# Nanobody binding to a sulfurtransferase TusA family protein

Target, a sulfurtransferase TusA family protein: MSNQNGSNQKGADQAGSFQPDTVLDASGLHCPLPLLKTKQALAVLAAGELLEVRSTDAGSWRDMASFTDQSTHTLEGREQRGDVYIYWIRKAQDARL

Starting nanobody, numbered sequentially along the chain: EVQLVESGGGLVQPGGSLRLSCAASGFTFSSYKMSWVRQAPGKGLEWIGRINPRGSTVYNPSLKSLVTISRDNSKNTLYLQMNSLRAEDTATYYCARETKYITVTPGDFVFGLDYWGQGTTVTVSS

The predicted pose of the binder on its target:
Amino acid sequence: MSNQNGSNQKGADQAGSFQPDTVLDASGLHCPLPLLKTKQALAVLAAGELLEVRSTDAGSWRDMASFTDQSTHTLEGREQRGDVYIYWIRKAQDARL
Amino acid sequence: EVQLVESGGGLVQPGGSLRLSCAASGFTFSSYKMSWVRQAPGKGLEWIGRINPRGSTVYNPSLKSLVTISRDNSKNTLYLQMNSLRAEDTATYYCARETKYITVTPGDFVFGLDYWGQGTTVTVSS
Repeated sequence: MSNQNGSNQKGADQAGSFQPDTVLDASGLHCPLPLLKTKQALAVLAAGELLEVRSTDAGSWRDMASFTDQSTHTLEGREQRGDVYIYWIRKAQDARL
Repeated sequence: EVQLVESGGGLVQPGGSLRLSCAASGFTFSSYKMSWVRQAPGKGLEWIGRINPRGSTVYNPSLKSLVTISRDNSKNTLYLQMNSLRAEDTATYYCARETKYITVTPGDFVFGLDYWGQGTTVTVSS
């Protein structure tokens, strides 16, 4: 009779539950500005912080992936919600620490 | 009402050290990134650095070796430790609260400081 579900959800942190430290809304900006502003925001984040970037520029979809692939930062997810593209980028750990 | 009150400024000799405090009230201090900014007489604002809720810091590279920012969330207090002070460090020092959500424009910086203290003056002189 103790067959209640004492077991709880494990790891509820799926792609849609990111917890950003900073939200950068670059809506309305066109290439190259969403990427440029993303680089600037990452420069002032501490290691391990999560940046959410919002863009309405379709070119950002490839640009953000290419940028993060060529950097030590990590693209932890991306999503399209209508005309808005959303990216979650983790600031790289400082290797010199 | 958000309030930020700096203290600890004063006269200090070159080579000396000083710790500034910023008492925060009227908001959930432990949830916000906080910055220190300074303004030397007749000069523009110079960002010193920021500290996030968890205690991690980012500094202006030109000042990194001279300053340490810390916080005590249980006392709602932000600190700036300055060492090896020089005459050019004479300035009014401000603490400021950072917004989490930033709507960017082409010409703007990518962080915003929405509430500022009144400042505390540090004078480095023999």

Every structure and binding effect described here is computed, not measured.

## The CDR3 strand and its surroundings

Problem: What follows from I to L at position 102 and V to D at position 110, both in the binder's CDR3?

Solution: Predicted affinity is lower, so the starting sequence remains the working design. Binder I102 forms backbone hydrogen bonds with target V23 and D25 and rests against L24. Binder V110 touches target helix residues K37, Q40 and A41, where burying a charge may be costly. The candidate has no reliable modelled pose, so its own contacts are unknown.

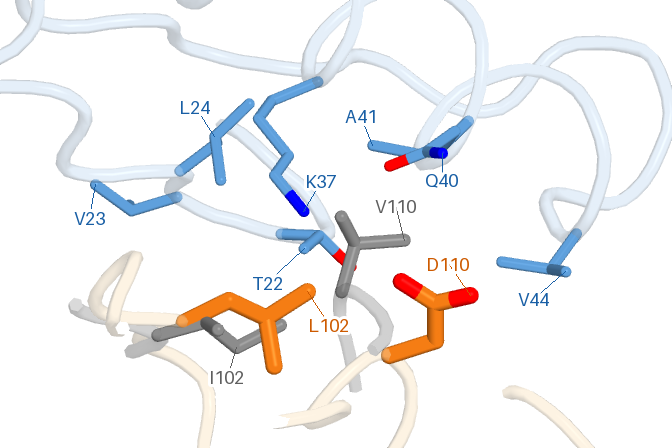
Binder I to L at position 102 and V to D at position 110, with old side chains gray, new ones orange and target residues, including L24 and K37, blue. In every panel, a dashed line is a polar contact in that particular model; the text follows the consensus of the predictions, so the two can differ.

Problem: How does CDR3 respond to K to P at position 100 with I to L at position 102?

Solution: The result is a predicted loss. Both original residues pair their backbones with target V23. Proline lacks an amide hydrogen and could disturb this pairing, though no dependable structure confirms it.

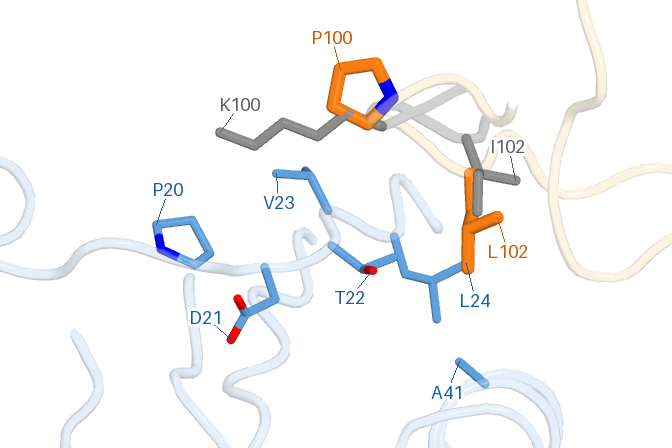
Binder K to P at position 100 and I to L at position 102, beside target V23 and L24.

Problem: What about K to R at position 33 in CDR1, plus K to M at position 100?

Solution: Predicted affinity falls. Binder K33 makes a hydrogen bond to target T22 and a salt bridge to E49. Arginine keeps the charge, but its broader tip may fit less well. Neither new side chain can be placed reliably.

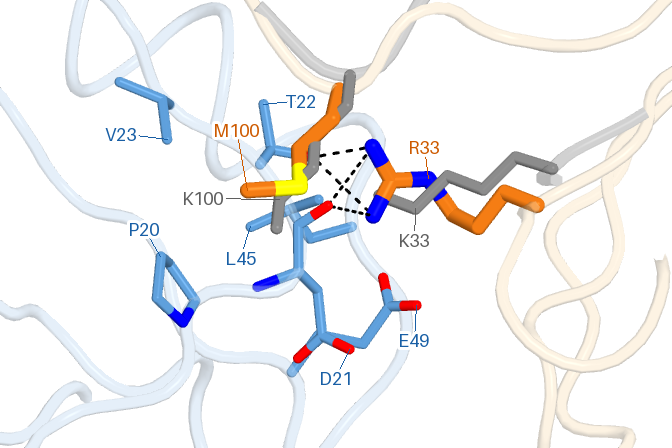
Binder K to R at position 33 and K to M at position 100, near target T22, V23 and E49.

Problem: A candidate carries Y to D at position 101 and V to S at position 110, both in CDR3. How does it fare?

Solution: It shows a predicted loss. In the working design, binder Y101 lies against target V23 and binder V110 against the helix. Small polar replacements plausibly give up nonpolar packing, although their arrangement is uncertain.

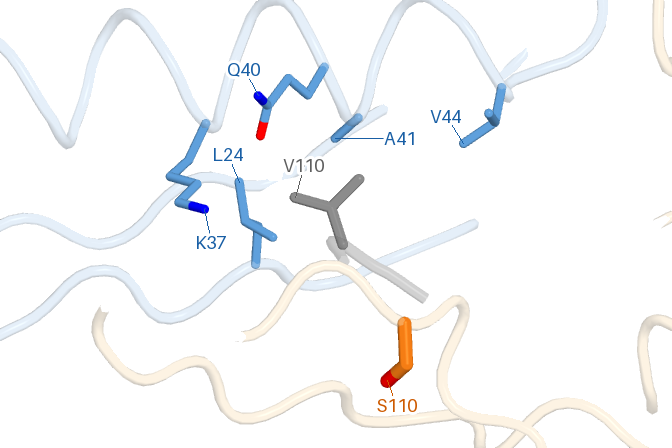
Binder V to S at position 110, overlaid on the working design's pose near target K37, Q40 and A41.

Problem: What happens when K to R at position 33 accompanies V to D at position 110?

Solution: Predicted affinity is lower. The binder's link to target T22 and E49 is altered along with its helix contact, and no trustworthy pose emerges. Neither mutation is tested alone, so either could be responsible.

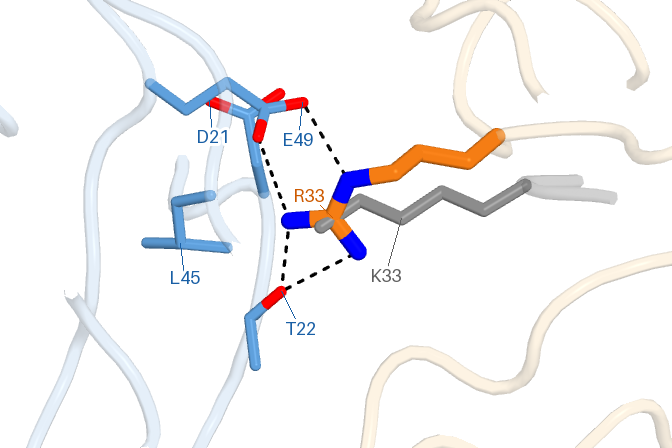
Binder K to R at position 33, with target T22 and E49.

## CDR2, CDR1 and the middle of CDR3

Problem: What is the effect of R to Y at position 54 in CDR2 and K to E at position 100?

Solution: The predicted loss is large. Binder R54 only grazes target E49, while binder K100 bonds to target V23 through its backbone. The new geometry is unresolved, but removing two positive charges and adding a negative one may be unfavorable near acidic target D21 and E49.

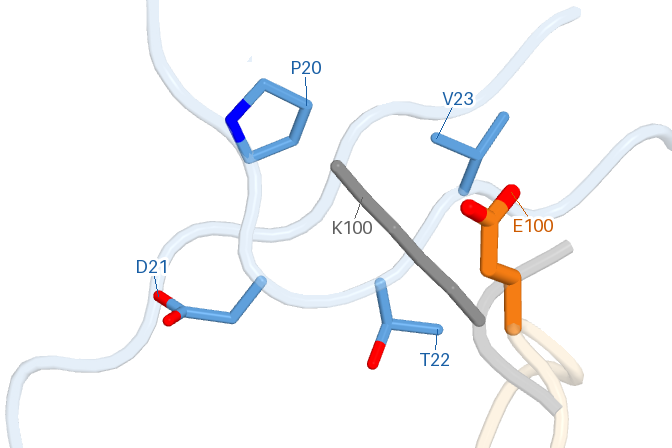
Binder K to E at position 100, superimposed on the working design's pose by target D21 and V23.

Problem: How do G to I at position 107 and F to S at position 111, both in CDR3, affect binding?

Solution: Predicted affinity is much lower. Binder G107 just brushes target K37, and binder F111 leans on target V44. Serine cannot supply that aromatic surface, which is one possible cause, but the candidate's placement is too uncertain to tell.

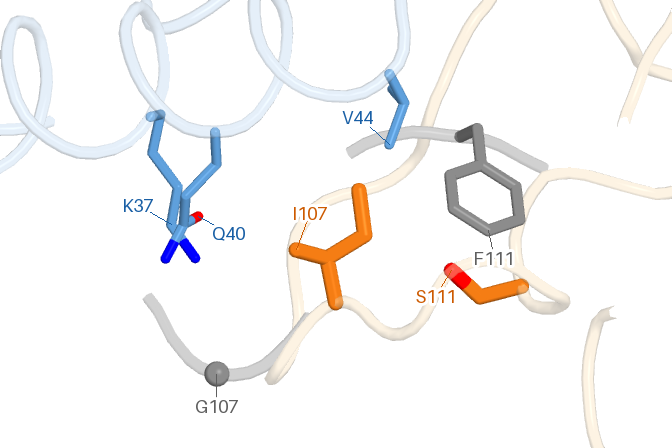
Binder G to I at position 107 and F to S at position 111, overlaid on the working design's pose with target K37, Q40 and V44.

Problem: What comes of T to G at position 103 and V to I at position 104 in CDR3?

Solution: They bring a predicted loss. Binder T103 hardly meets target D25, whereas binder V104 pairs with that residue's backbone and nestles among target L24, A26, L29 and K37. Isoleucine might crowd this site, or glycine might loosen the loop; no reliable pose distinguishes the two.

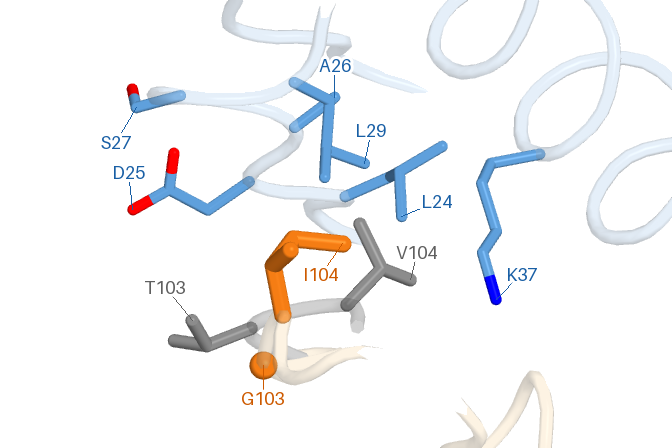
Binder T to G at position 103 and V to I at position 104, among target L24, D25, L29 and K37.

Problem: Where do R to H at position 54 and V to M at position 110 take predicted affinity?

Solution: It moves lower. Binder R54 has only marginal contact with target E49, but histidine largely gives up its charge. Methionine is longer and more flexible than valine and may suit the target helix less well. Both ideas are inferences, since the new contacts are unknown.

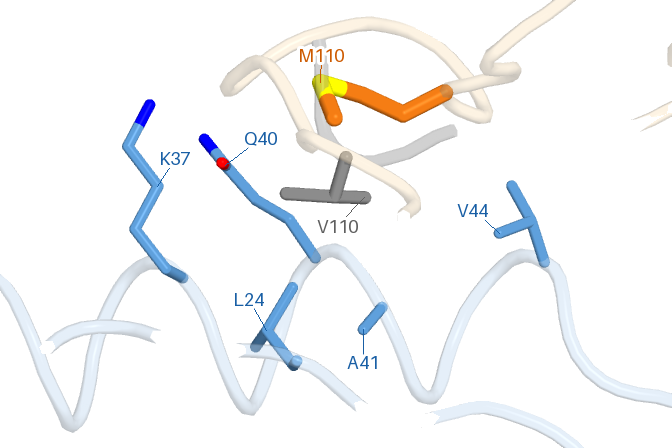
Binder V to M at position 110, placed on the working design's pose beside target K37, Q40 and A41.

Problem: How does a candidate fare with K to Q at position 33 and, in CDR2, V to N at position 58?

Solution: It suffers a large predicted loss. Neutral glutamine cannot keep the salt bridge to target E49, and asparagine puts a polar group where valine touches target V44, L45 and A46. Both could contribute, though the model settles on no convincing complex.

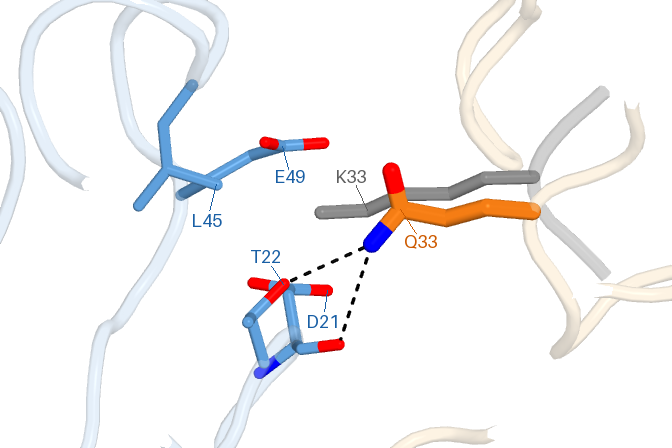
Binder K to Q at position 33, near target T22 and E49.

Problem: What do Y to L at position 101 and V to L at position 104 do together?

Solution: They lower predicted affinity. Binder Y101 covers target V23, and binder V104 sits by target L24, A26 and L29. Leucine is also hydrophobic, so shape may matter here, but its fit cannot be modelled with confidence.

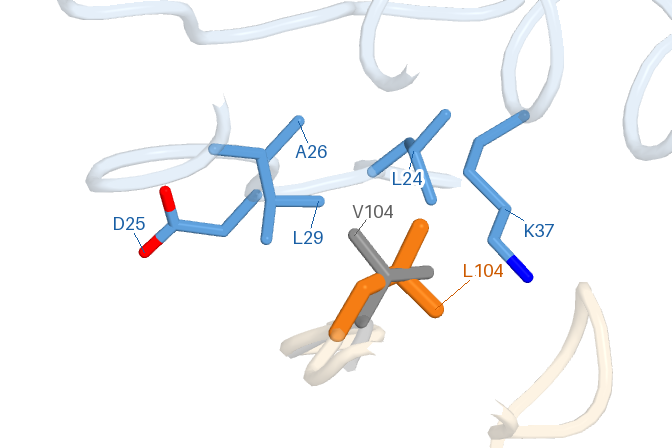
Binder V to L at position 104, with target L24, A26 and L29.

Problem: What results from K to M at position 33 and, in CDR3, P to S at position 106?

Solution: This pair gives a predicted loss. Methionine cannot reproduce lysine's polar bonds to target T22 and E49. Binder P106 touches target L29 and L33 while its backbone bonds to K37, and serine may weaken that packing. The candidate's own pose is undetermined.

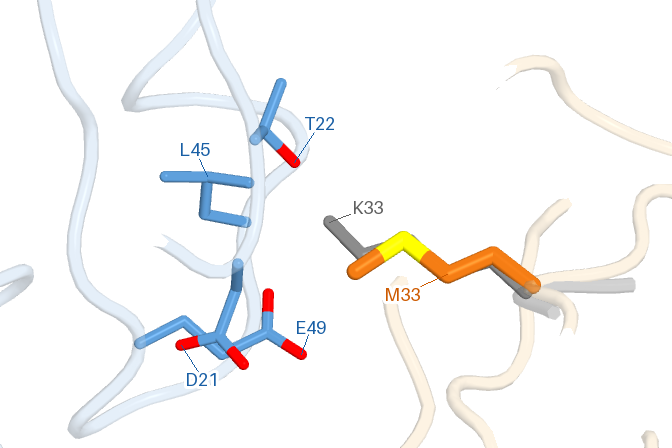
Binder K to M at position 33, beside target T22 and E49.

## The loops beside the target helix

Problem: How does the binder respond to S to T at position 56 in CDR2 and V to I at position 110?

Solution: Predicted affinity is higher, and this candidate becomes the working design. Binder S56 scarcely reaches target A46, whereas threonine, with its extra methyl group, packs against it. Binder I110 keeps none of valine's steady contacts with target K37, Q40 and A41. The threonine contact may help, but neither mutation is isolated.

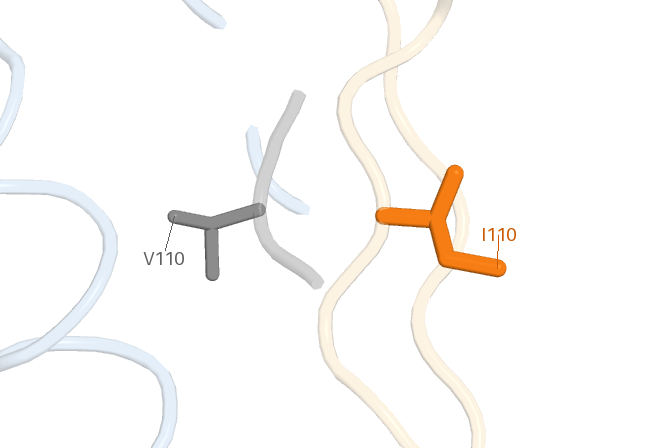
Binder V to I at position 110, with the old binder overlaid on the new pose and no target residue close enough to draw.

Problem: What follows from E to R at position 98 and P to L at position 106, both in CDR3?

Solution: A large predicted loss follows. Binder E98 only skims target T22, and binder P106 rests on target L29 and L33. Reversing a charge or removing proline's rigidity could reshape the loop, although there is no dependable pose to check.

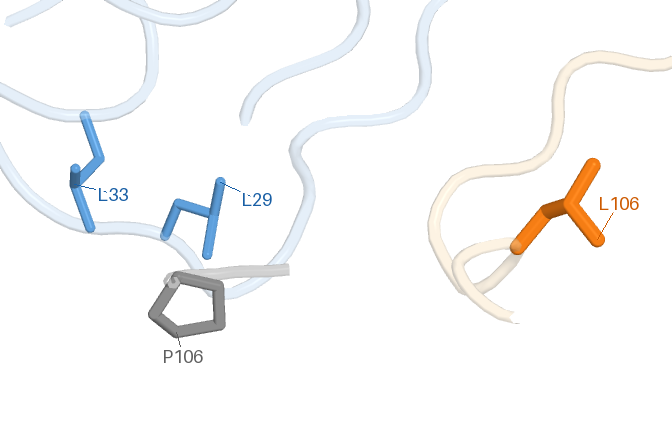
Binder P to L at position 106, superimposed on the working design's pose near target L29 and L33.

Problem: What about K to P at position 100 combined with G to I at position 107?

Solution: Predicted affinity drops sharply. In the working design, binder K100 touches target P20 and pairs with V23, while the backbone of binder G107 bonds to target K37. The new contacts are unclear, but both candidates with proline at position 100 lose, consistent with disrupted strand pairing.

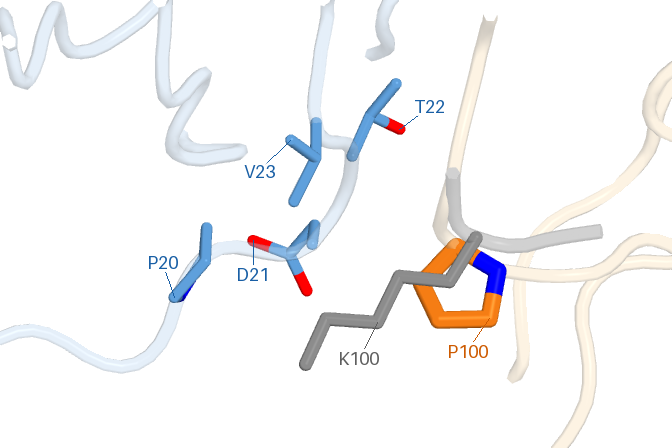
Binder K to P at position 100, alongside target P20 and V23.

Problem: What happens with G to I at position 107 and F to P at position 109 in CDR3?

Solution: The predicted gain is large, and both mutations join the working design. Position 107 loses its backbone bond to target K37, and neither new residue steadily touches the target; nor does the original binder F109.

Elsewhere, binder I102 gains packing against target T22, binder T103 a backbone hydrogen bond to target K37, and binder T105 contact with target Q40. Binder W47 and V58 let go of target V44, as binder T56 does of target A46. Direct contacts at the mutated sites do not explain the gain. Replacing glycine and adding proline both restrict the backbone, which may favor a better-fitting loop shape.

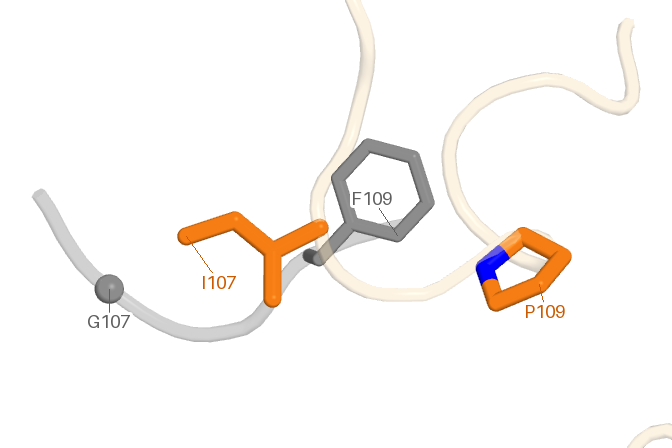
Binder G to I at position 107 and F to P at position 109, with the old binder overlaid on the new pose and no target residue within drawing range.

Problem: How does K to M at position 33 fare with T to D at position 105 in CDR3?

Solution: Predicted affinity is far lower. Binder K33 touches target D21 and bonds to T22 and E49. Binder T105 fits against target Q40, A41 and V44 and hydrogen-bonds to the A41 backbone. Methionine lacks lysine's charge and aspartate lacks threonine's hydroxyl donor, so both anchors may fail, though no reliable structure shows this.

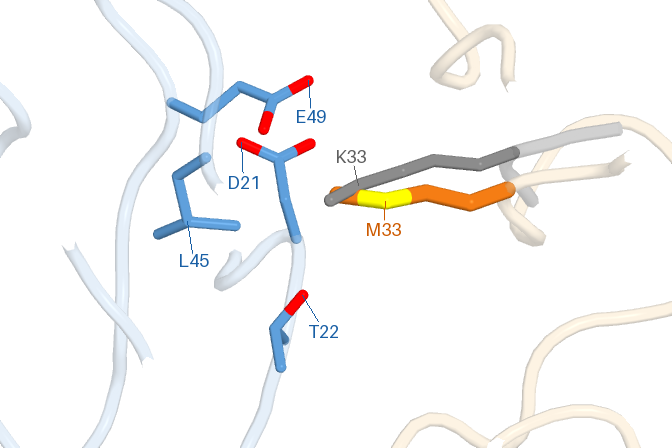
Binder K to M at position 33, with target D21, T22 and E49.

Problem: What is the effect of R to P at position 50 in CDR2 and T to H at position 105?

Solution: The candidate shows a large predicted loss. Binder R50 and T105 hydrogen-bond to the target backbone at V44 and A41, respectively. Proline cannot donate such a bond, and histidine may be too bulky against the helix. Their actual placement remains uncertain.

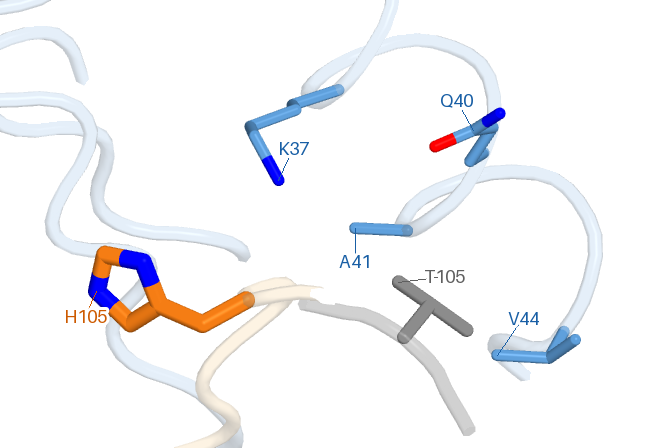
Binder T to H at position 105, overlaid on the working design's pose by target Q40, A41 and V44.

## The whole interface

The best design carries S to T at position 56, G to I at position 107, F to P at position 109 and V to I at position 110. Its predicted affinity is much higher than the starting nanobody's, and its interface is modelled with confidence.

Final sequence: EVQLVESGGGLVQPGGSLRLSCAASGFTFSSYKMSWVRQAPGKGLEWIGRINPRGTTVYNPSLKSLVTISRDNSKNTLYLQMNSLRAEDTATYYCARETKYITVTPIDPIFGLDYWGQGTTVTVSS

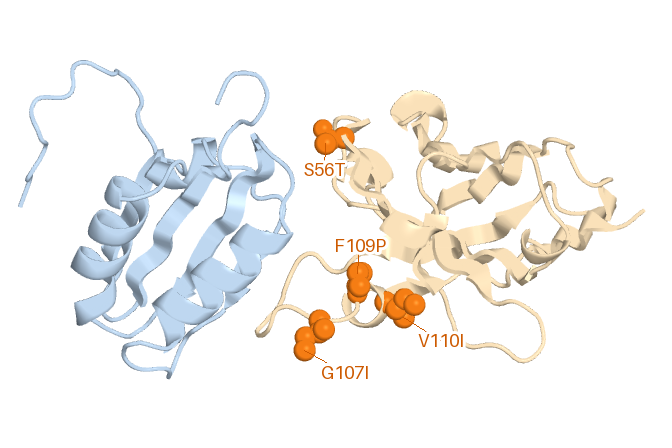
The final complex, with the target pale blue, the binder pale orange and side chains that differ from the start as orange spheres.

The predictions favor a CDR3 that runs along the target's strand. Binder K100 and I102 supply backbone pairing with target V23 and D25, while aromatic Y101 and branched I102 of the binder cover target T22 to L24. At the helix, the backbone of binder T103 bonds to target K37, and the small, hydroxyl-bearing binder T105 fits against target Q40, A41 and V44.

Around this core, they favor positive charges and hydrogen-bond donors: binder K33 for target T22 and E49, binder R54 for target D21, binder N52 for target E49, and binder R50 for the backbone of target V44. They also favor isoleucine at binder position 107 together with proline at 109, possibly for loop shape, since that isoleucine accompanies large predicted losses in its other pairings.

The predictions discourage replacing binder K33 or T105, putting proline at positions 50 or 100, shedding positive charge near the target's acidic residues, and trading nonpolar contacts for small polar side chains. Because every candidate carries two mutations, these preferences are firmer for the pairs than for any single position.